Changes to a nanobody against a DUF3015 protein

The target was the DUF3015 domain-containing protein from Solimonas sp. K1W22B-7, possibly a single domain of it: MLLLAYTPLSMACRYTPNSYVETDLQVRQLTVEGMEQRLALLQSGADTGALSRDESTQAKVQAVFNSQGCTAAQHHNYAARNAKLIADWYAAHVEQQRRRDDIAQRFTFFSNQLSQAAR

The starting nanobody, numbered sequentially along its chain: QVQLVESGGGLVQAGDSLRLSCAASGLTFSSYGMGWFRQAPGREREFVASIKGDGSTIYGTDSVKGRFAISRDNAKNTMYLQMNSLKPEDTAVYYCAASPDPNLNYYFGYWGQGTQVTVSS

Predicted structure:
């Protein structure tokens, strides 16, 4: 049995442009899925008080960051430090651009629907 | 549309305190997550702190944790960064940023113009 399985170095956040983007798109996808679920419950007449916090989505997002050995803070910091590198990576990966754009479109749609439903 | 305007920057001495403000307009403030980033000359931008719609906070590096405090006043559509025990390495342009996701699972899409903080030794 190896005691090194949980050393800080083996669990340290070590993003590359590829792993950052995959993590980021997973987190964005989970966010949109949670928004969709909440909208469906609102439209069915369910009590939305507890669902507005979306704790199930938060747990899934935390698990995604944990799987990379990263925190949300480190994720935000990588994006801030490497904006050009990430943009260049997307320019070279058309399929991932499409995934990002599709998720962004759905985010906007559900955000507008949820805002309208809250009135 | 969405506008973010930072204020409160300036020239201070090491050990001093400074409070930055970010006034937001064109948005339902409580529905947005907010954050502070900074960029020192010749360095990449870095994450300083963020605050969710519900008021919970995330701090970037150990160097700011315990010295800086992020807060928000939803009634005034304003986020703050209280900076205590300032050091020369805190010298940077500080940027306010906003995310349409109050839980901050989505990237910061809106940015202010920045306010300069200079800390002399």
């Amino acid at each position: 049995m190896l005691l090194l399985a949980y050393t800080p170095l083996s669990m340290a956040c070590r993003y590359t442009p590829n792993s950052y983007v995959e993590t980021d798109l997973q987190v964005r996808q989970l966010t949109v899925e949670g928004m969709e679920q909440r909208l469906a419950l609102l439209q069915s007449g369910a009590d939305t008080g507890a669902l507005s916090r979306d704790e199930s989505t938060q747990a899934k997002v935390q698990a995604v960051f944990n799987s990379q050995g990263c925190t949300a803070a480190q994720h935000h910091n990588y994006a801030a430090r490497n904006a050009k590198l990430i943009a260049d990576w997307y320019a070279a990966h058309v399929e991932q651009q499409r995934r990002r754009d599709d998720i962004a479109q759905r985010f906007t749609f559900f955000s507008n629907q949820l805002s309208q439903a809250a009135r | 549309q969405v506008q973010l305007v930072e204020s409160g920057g300036g020239l201070v001495q090491a050990g001093d305190s400074l409070r930055l403000s970010c006034a937001a307009s064109g948005l339902t403030f409580s529905s947005y997550g907010m954050g502070w980033f900074r960029q020192a000359p010749g360095r990449e931008r870095e994450f300083v702190a963020s605050i969710k719609g519900d008021g919970s906070t995330i701090y970037g590096t150990d160097s700011v944790k315990g010295r800086f405090a992020i807060s928000r006043d939803n009634a005034k559509n304003t986020m703050y960064l209280q900076m205590n025990s300032l050091k020369p390495e805190d010298t940077a342009v500080y940027y306010c940023a906003a995310s349409p996701d109050p839980n901050l699972n989505y990237y910061f899409g809106y940015w202010g113009q920045g306010t300069q903080v200079t800390v002399s030794s």

All structures and all shifts in binding described here were computed, not measured.

Variant 1 changed the binder's M to L at position 34 in CDR1, and N to L at 105 and Y to F at 107 in CDR3. M34 had no steady contact, N105 lay against target V61, and Y107 against target R28. Computed binding went down sharply, and the starting design remained the baseline. No reliable pose emerged. Losing polar groups from CDR3 may have mattered, but the three changes could not be separated.

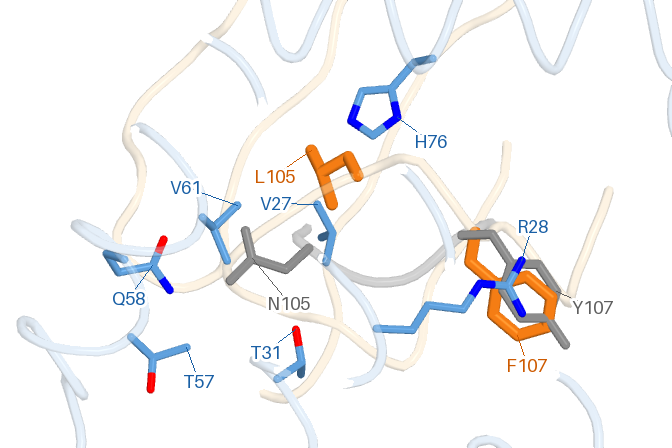
N to L at 105 and Y to F at 107, overlaid on the earlier pose near target R28 and V61, with old side chains gray, new ones orange and target residues blue. In every panel, a dashed line is a polar contact in that particular model; some don't hold up in repeat predictions, and the text doesn't count them.

Variant 2 changed L to K at position 104, where the CDR3 leucine only grazed target H76. It underperformed badly in silico, with no dependable placement on the target. A positive charge may have been poorly accommodated beside the histidine.

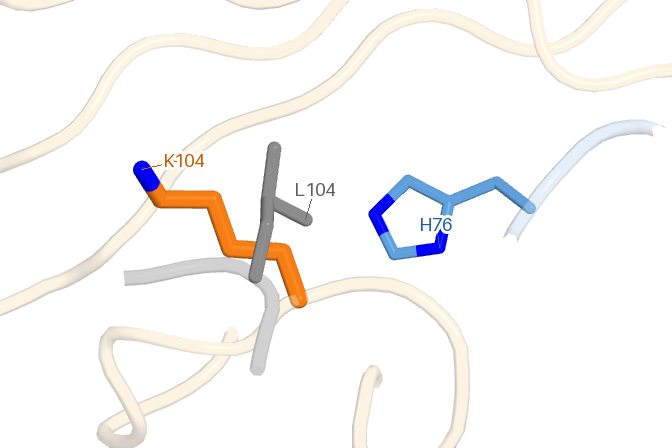
L to K at 104, beside target H76.

Variant 3 changed G to S at position 53 in CDR2 and Y to N at 107. G53 had no lasting contact, while Y107 rested on target R28. Computed binding went up, and this became the baseline. S53 still made no steady contact, and N107 lightly brushed target Y20, D24 and R28. A small amide plausibly suited this polar, charged patch better than a ring, though the pair of changes left the credit open.

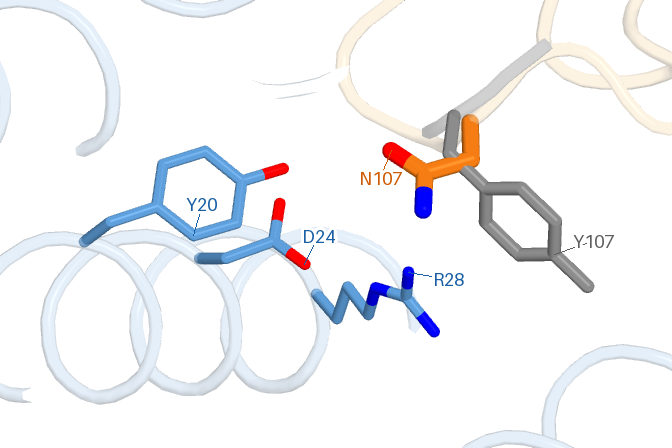
Y to N at 107, with target Y20, D24 and R28.

Variant 4 changed N to L at position 103, L to F at 104 and F to S at 108, all in CDR3. N103 had leaned on target Q58, while L104 skimmed target H76 and F108 packed against it. Computed binding fell steeply, and the pose became uncertain. Removing the ring from H76 or the amide from beside Q58 could each have been costly.

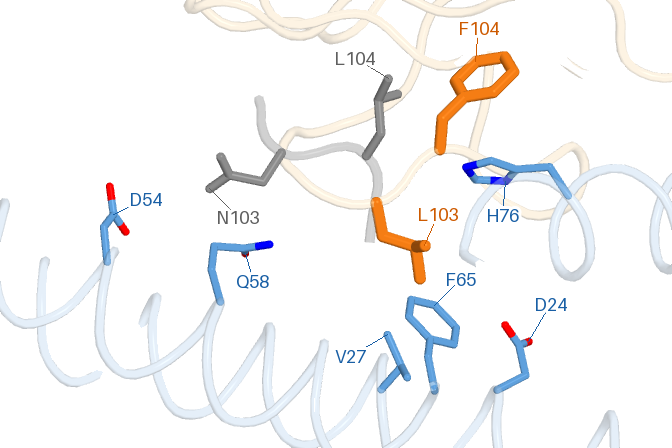
N to L at 103 and L to F at 104, overlaid on the earlier pose near target D54, Q58 and H76.

Variant 5 changed N to W at position 107, replacing the residue in light contact with target Y20, D24 and R28. It underperformed the baseline by a wide margin in silico. W107 packed against target H76 instead. Binder L104 gained a backbone hydrogen bond to H76, and framework E46 formed a salt bridge with target R81. These gains did not explain the decline, though the bulky indole may have fitted the original polar patch poorly.

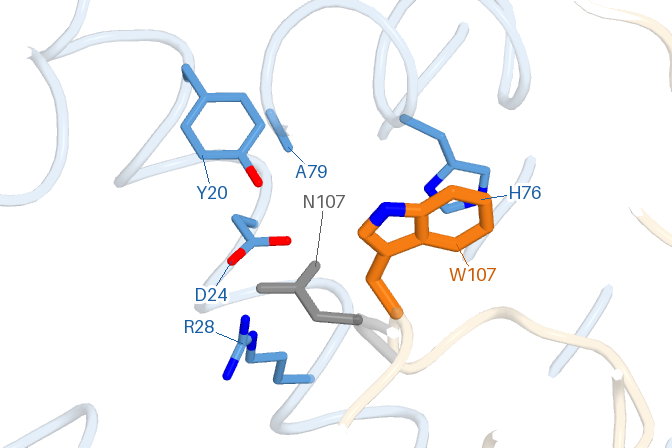
N to W at 107, with target Y20, D24, R28 and H76.

Variant 6 changed N to Y at position 107, again giving up the glancing contacts with target Y20, D24 and R28. Computed binding went down. The tyrosine settled back onto R28. Because S53 was still present, this comparison isolated position 107 and supported asparagine as a source of the gain in variant 3. Apparently a small polar group served better here than aromatic packing on the arginine.

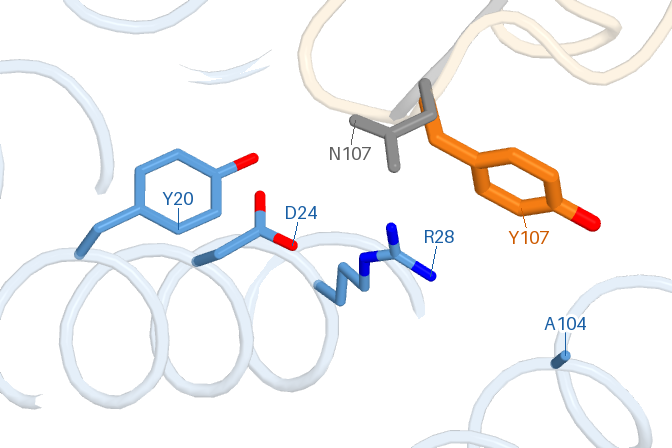
N to Y at 107, with target Y20, D24 and R28.

Variant 7 changed Y to I at position 106, where the CDR3 tyrosine sat against the target's R28 and F107. It outperformed the baseline in silico and replaced it. I106 kept both partners, and neighboring binder N105 gained a hydrogen bond to target T31. The arginine's aliphatic stem and the phenyl ring probably offered a surface suited to a purely nonpolar side chain.

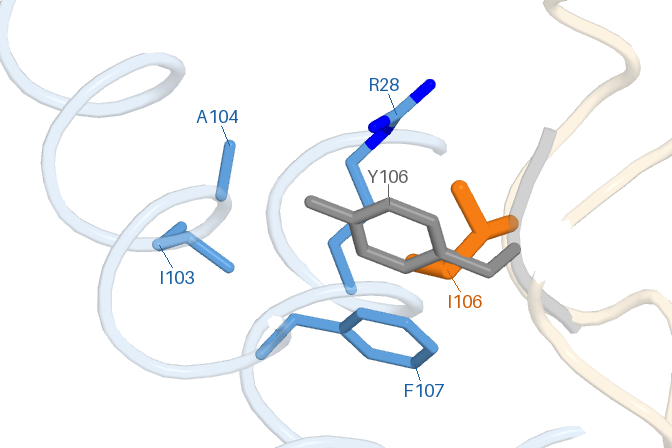
Y to I at 106, with target R28 and F107.

Variant 8 changed L to G at position 104, I to F at 106 and F to W at 108. L104 had hardly reached target H76, I106 lay on target R28 and F107, and F108 lay on H76. Computed binding went up, and all three changes entered the baseline. G104 made a backbone hydrogen bond to H76, and W108 both packed against that histidine and hydrogen-bonded to it, as an indole can and a phenyl ring cannot. F106 added target T31 to the existing partners. Meanwhile binder N105 lost its packing and hydrogen bond with T31, and binder N107 lost a hydrogen bond to target Y20. A closer hold on H76 and broader packing at 106 may have outweighed those losses, but no single change could be credited.

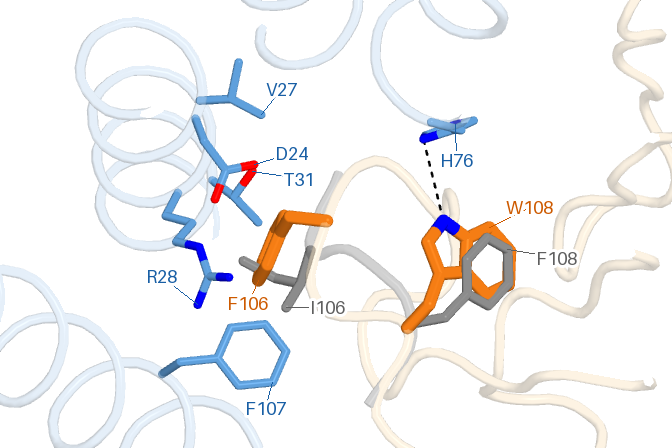
I to F at 106 and F to W at 108, with target R28, T31, H76 and F107.

Variant 9 changed G to S at position 104, whose backbone was hydrogen-bonded to target H76. Computed binding dropped a long way. S104 kept that bond, so the contacts offered no explanation. This version of the loop may have relied on glycine's backbone freedom, although earlier baselines had accommodated leucine.

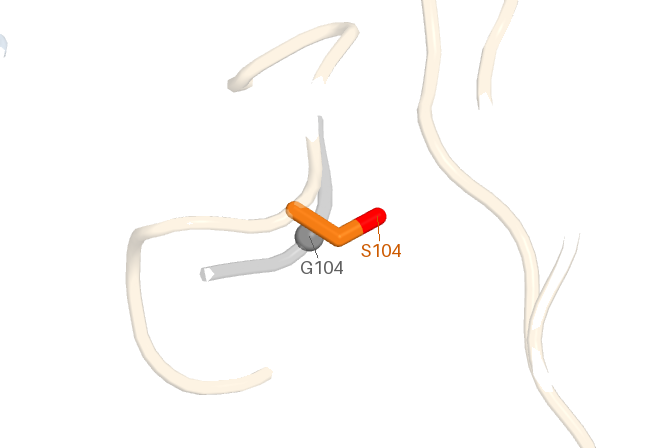
G to S at 104, with no target residue near enough to be drawn.

Variant 10 changed P to F at position 100, N to S at 103 and F to Y at 106, all in CDR3. P100 rested on target F107, N103 hydrogen-bonded to target D54 while lying against Q58, and F106 covered target R28, T31 and F107. The variant underperformed heavily in silico and gave no trustworthy pose. Losing proline's rigidity, shortening the hydrogen-bonding side chain or returning a hydroxyl to 106 might each have contributed.

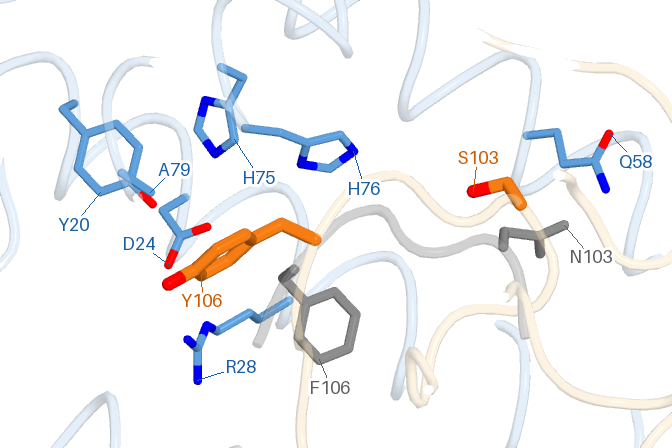
F to Y at 106 and N to S at 103, with target residues including R28, Q58 and H76.

Variant 11 changed G to T at position 104 and N to H at 105. G104 supplied a backbone bond to target H76, while N105 hydrogen-bonded to target Q58 and packed against V61. Computed binding went far down, and the binder could not be placed reliably. Branched threonine may have constrained the loop, and histidine may not have reproduced the amide's fit.

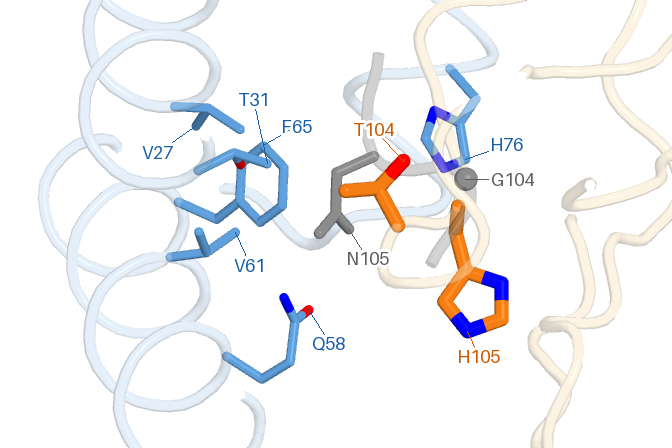
N to H at 105 and G to T at 104, overlaid on the earlier pose near target Q58, V61 and H76.

Variant 12 changed S to G at position 50 in CDR2, N to G at 105 and W to F at 108. S50 was at the fringe of target H76, N105 engaged target Q58 and V61, and W108 packed and hydrogen-bonded with H76. In silico, it greatly underperformed the baseline. No convincing pose was found, perhaps because the side chains able to bond to Q58 and H76 were removed together.

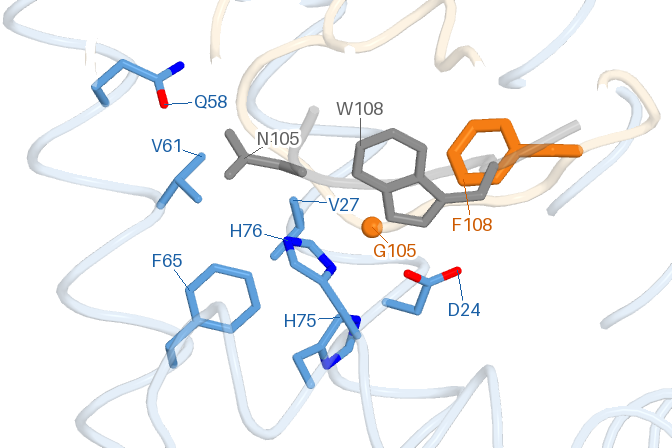
N to G at 105 and W to F at 108, overlaid on the earlier pose near target Q58, V61 and H76.

Variant 13 changed only N to I at position 105, where the asparagine bonded to target Q58 and lay against V61. Computed binding went down steeply, leaving no well-defined pose. Isoleucine could in principle pack against a valine, but its side chain could not hydrogen-bond to glutamine. This suggested that the compact amide mattered more than added hydrophobic surface.

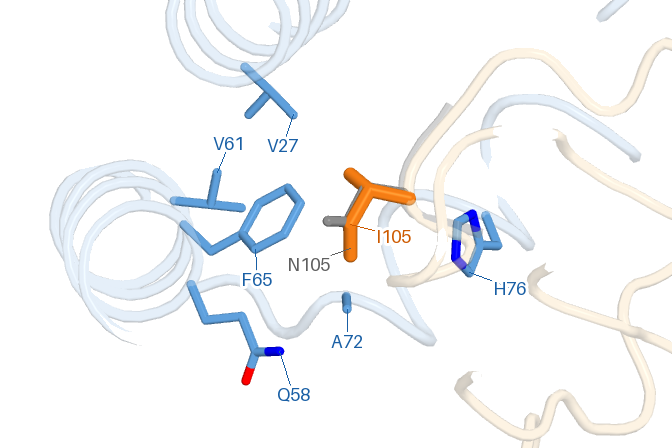
N to I at 105, with target Q58, V61 and F65.

Variant 14 changed G to E at position 104 and F to W at 106. G104 had its backbone bond to target H76, and F106 lay across target R28, T31 and F107. The variant underperformed in silico. E104 only skimmed H76, without the bond. W106 kept R28 and F107 and reached target V32, I103 and A104, but left T31. The wider packing may not have made up for weaker contact with H76, though neither change was isolated.

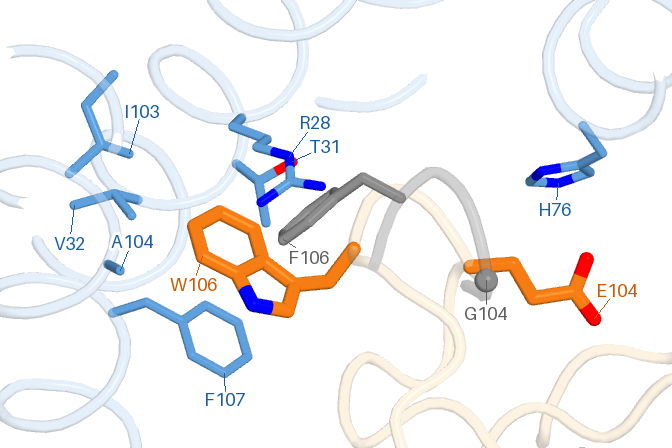
F to W at 106 and G to E at 104, with target R28, V32, H76 and F107.

Variant 15 changed I to V at position 58 in CDR2, N to S at 103 and W to Y at 108. I58 packed against target A73, N103 engaged target D54 and Q58, and W108 held target H76. Computed binding suffered a large drop, and the pose was unresolved. Each replacement was chemically similar but smaller, so together they may have loosened the fit at several sites.

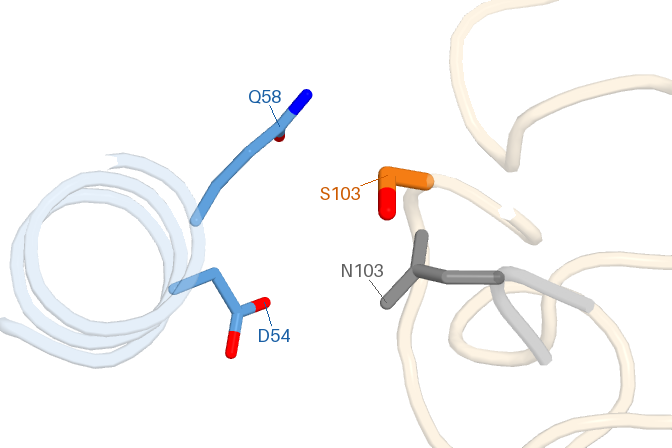
N to S at 103, with target D54 and Q58.

Variant 16 changed Y to I at position 59 in CDR2, P to Y at 100 and N to R at 105. Y59 had marginal contact with target A73, P100 lay on target F107, and N105 met target Q58 and V61. It underperformed severely in silico, without a credible pose. Long, charged arginine may have fitted poorly at 105, but the other changes could also have been responsible.

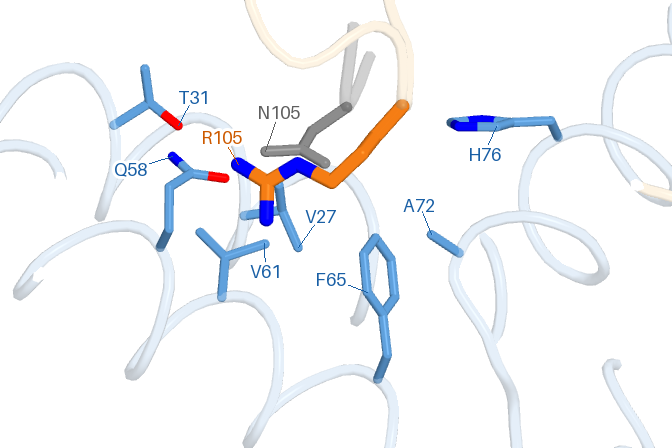
N to R at 105, overlaid on the earlier pose near target Q58, V61 and F65.

The best design was variant 8, which carried S53, G104, F106, N107 and W108. Its computed binding was far above that of the start, and its interface was confidently predicted: QVQLVESGGGLVQAGDSLRLSCAASGLTFSSYGMGWFRQAPGREREFVASIKSDGSTIYGTDSVKGRFAISRDNAKNTMYLQMNSLKPEDTAVYYCAASPDPNGNFNWGYWGQGTQVTVSS

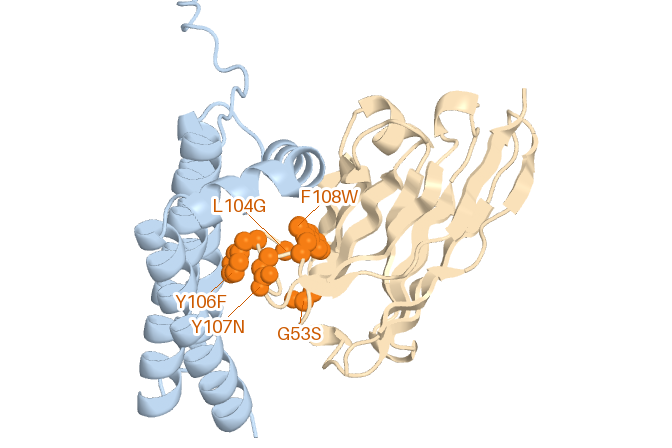
The whole final complex, with the target pale blue, the binder pale orange and side chains that differ from the start as orange spheres.

For this target, the predictions favored a CDR3 that held target H76 through the backbone of G104 and the indole of W108. They favored asparagine at binder 105, against target Q58 and V61. Asparagine at 103, by target D54 and Q58, and proline at 100, on target F107, also looked worth keeping, though they were only replaced alongside other changes. Position 106 suited a nonpolar side chain, phenylalanine or isoleucine, against target R28 and F107, while binder 107 suited a small polar one.

Outside CDR3, binder I58 and F47 met target A73, with F47 also reaching H76 and N77. Binder F37, E44 and R45 covered target A80 and R81, and binder R43 remained near the like-charged R81. These framework positions were never varied, so their importance was untested.

The predictions argued against tyrosine or tryptophan at binder 107, lysine or serine at 104, and replacing N105. They also cautioned against judging a change by added contacts alone, since variants 5 and 14 made new ones while computed binding went down.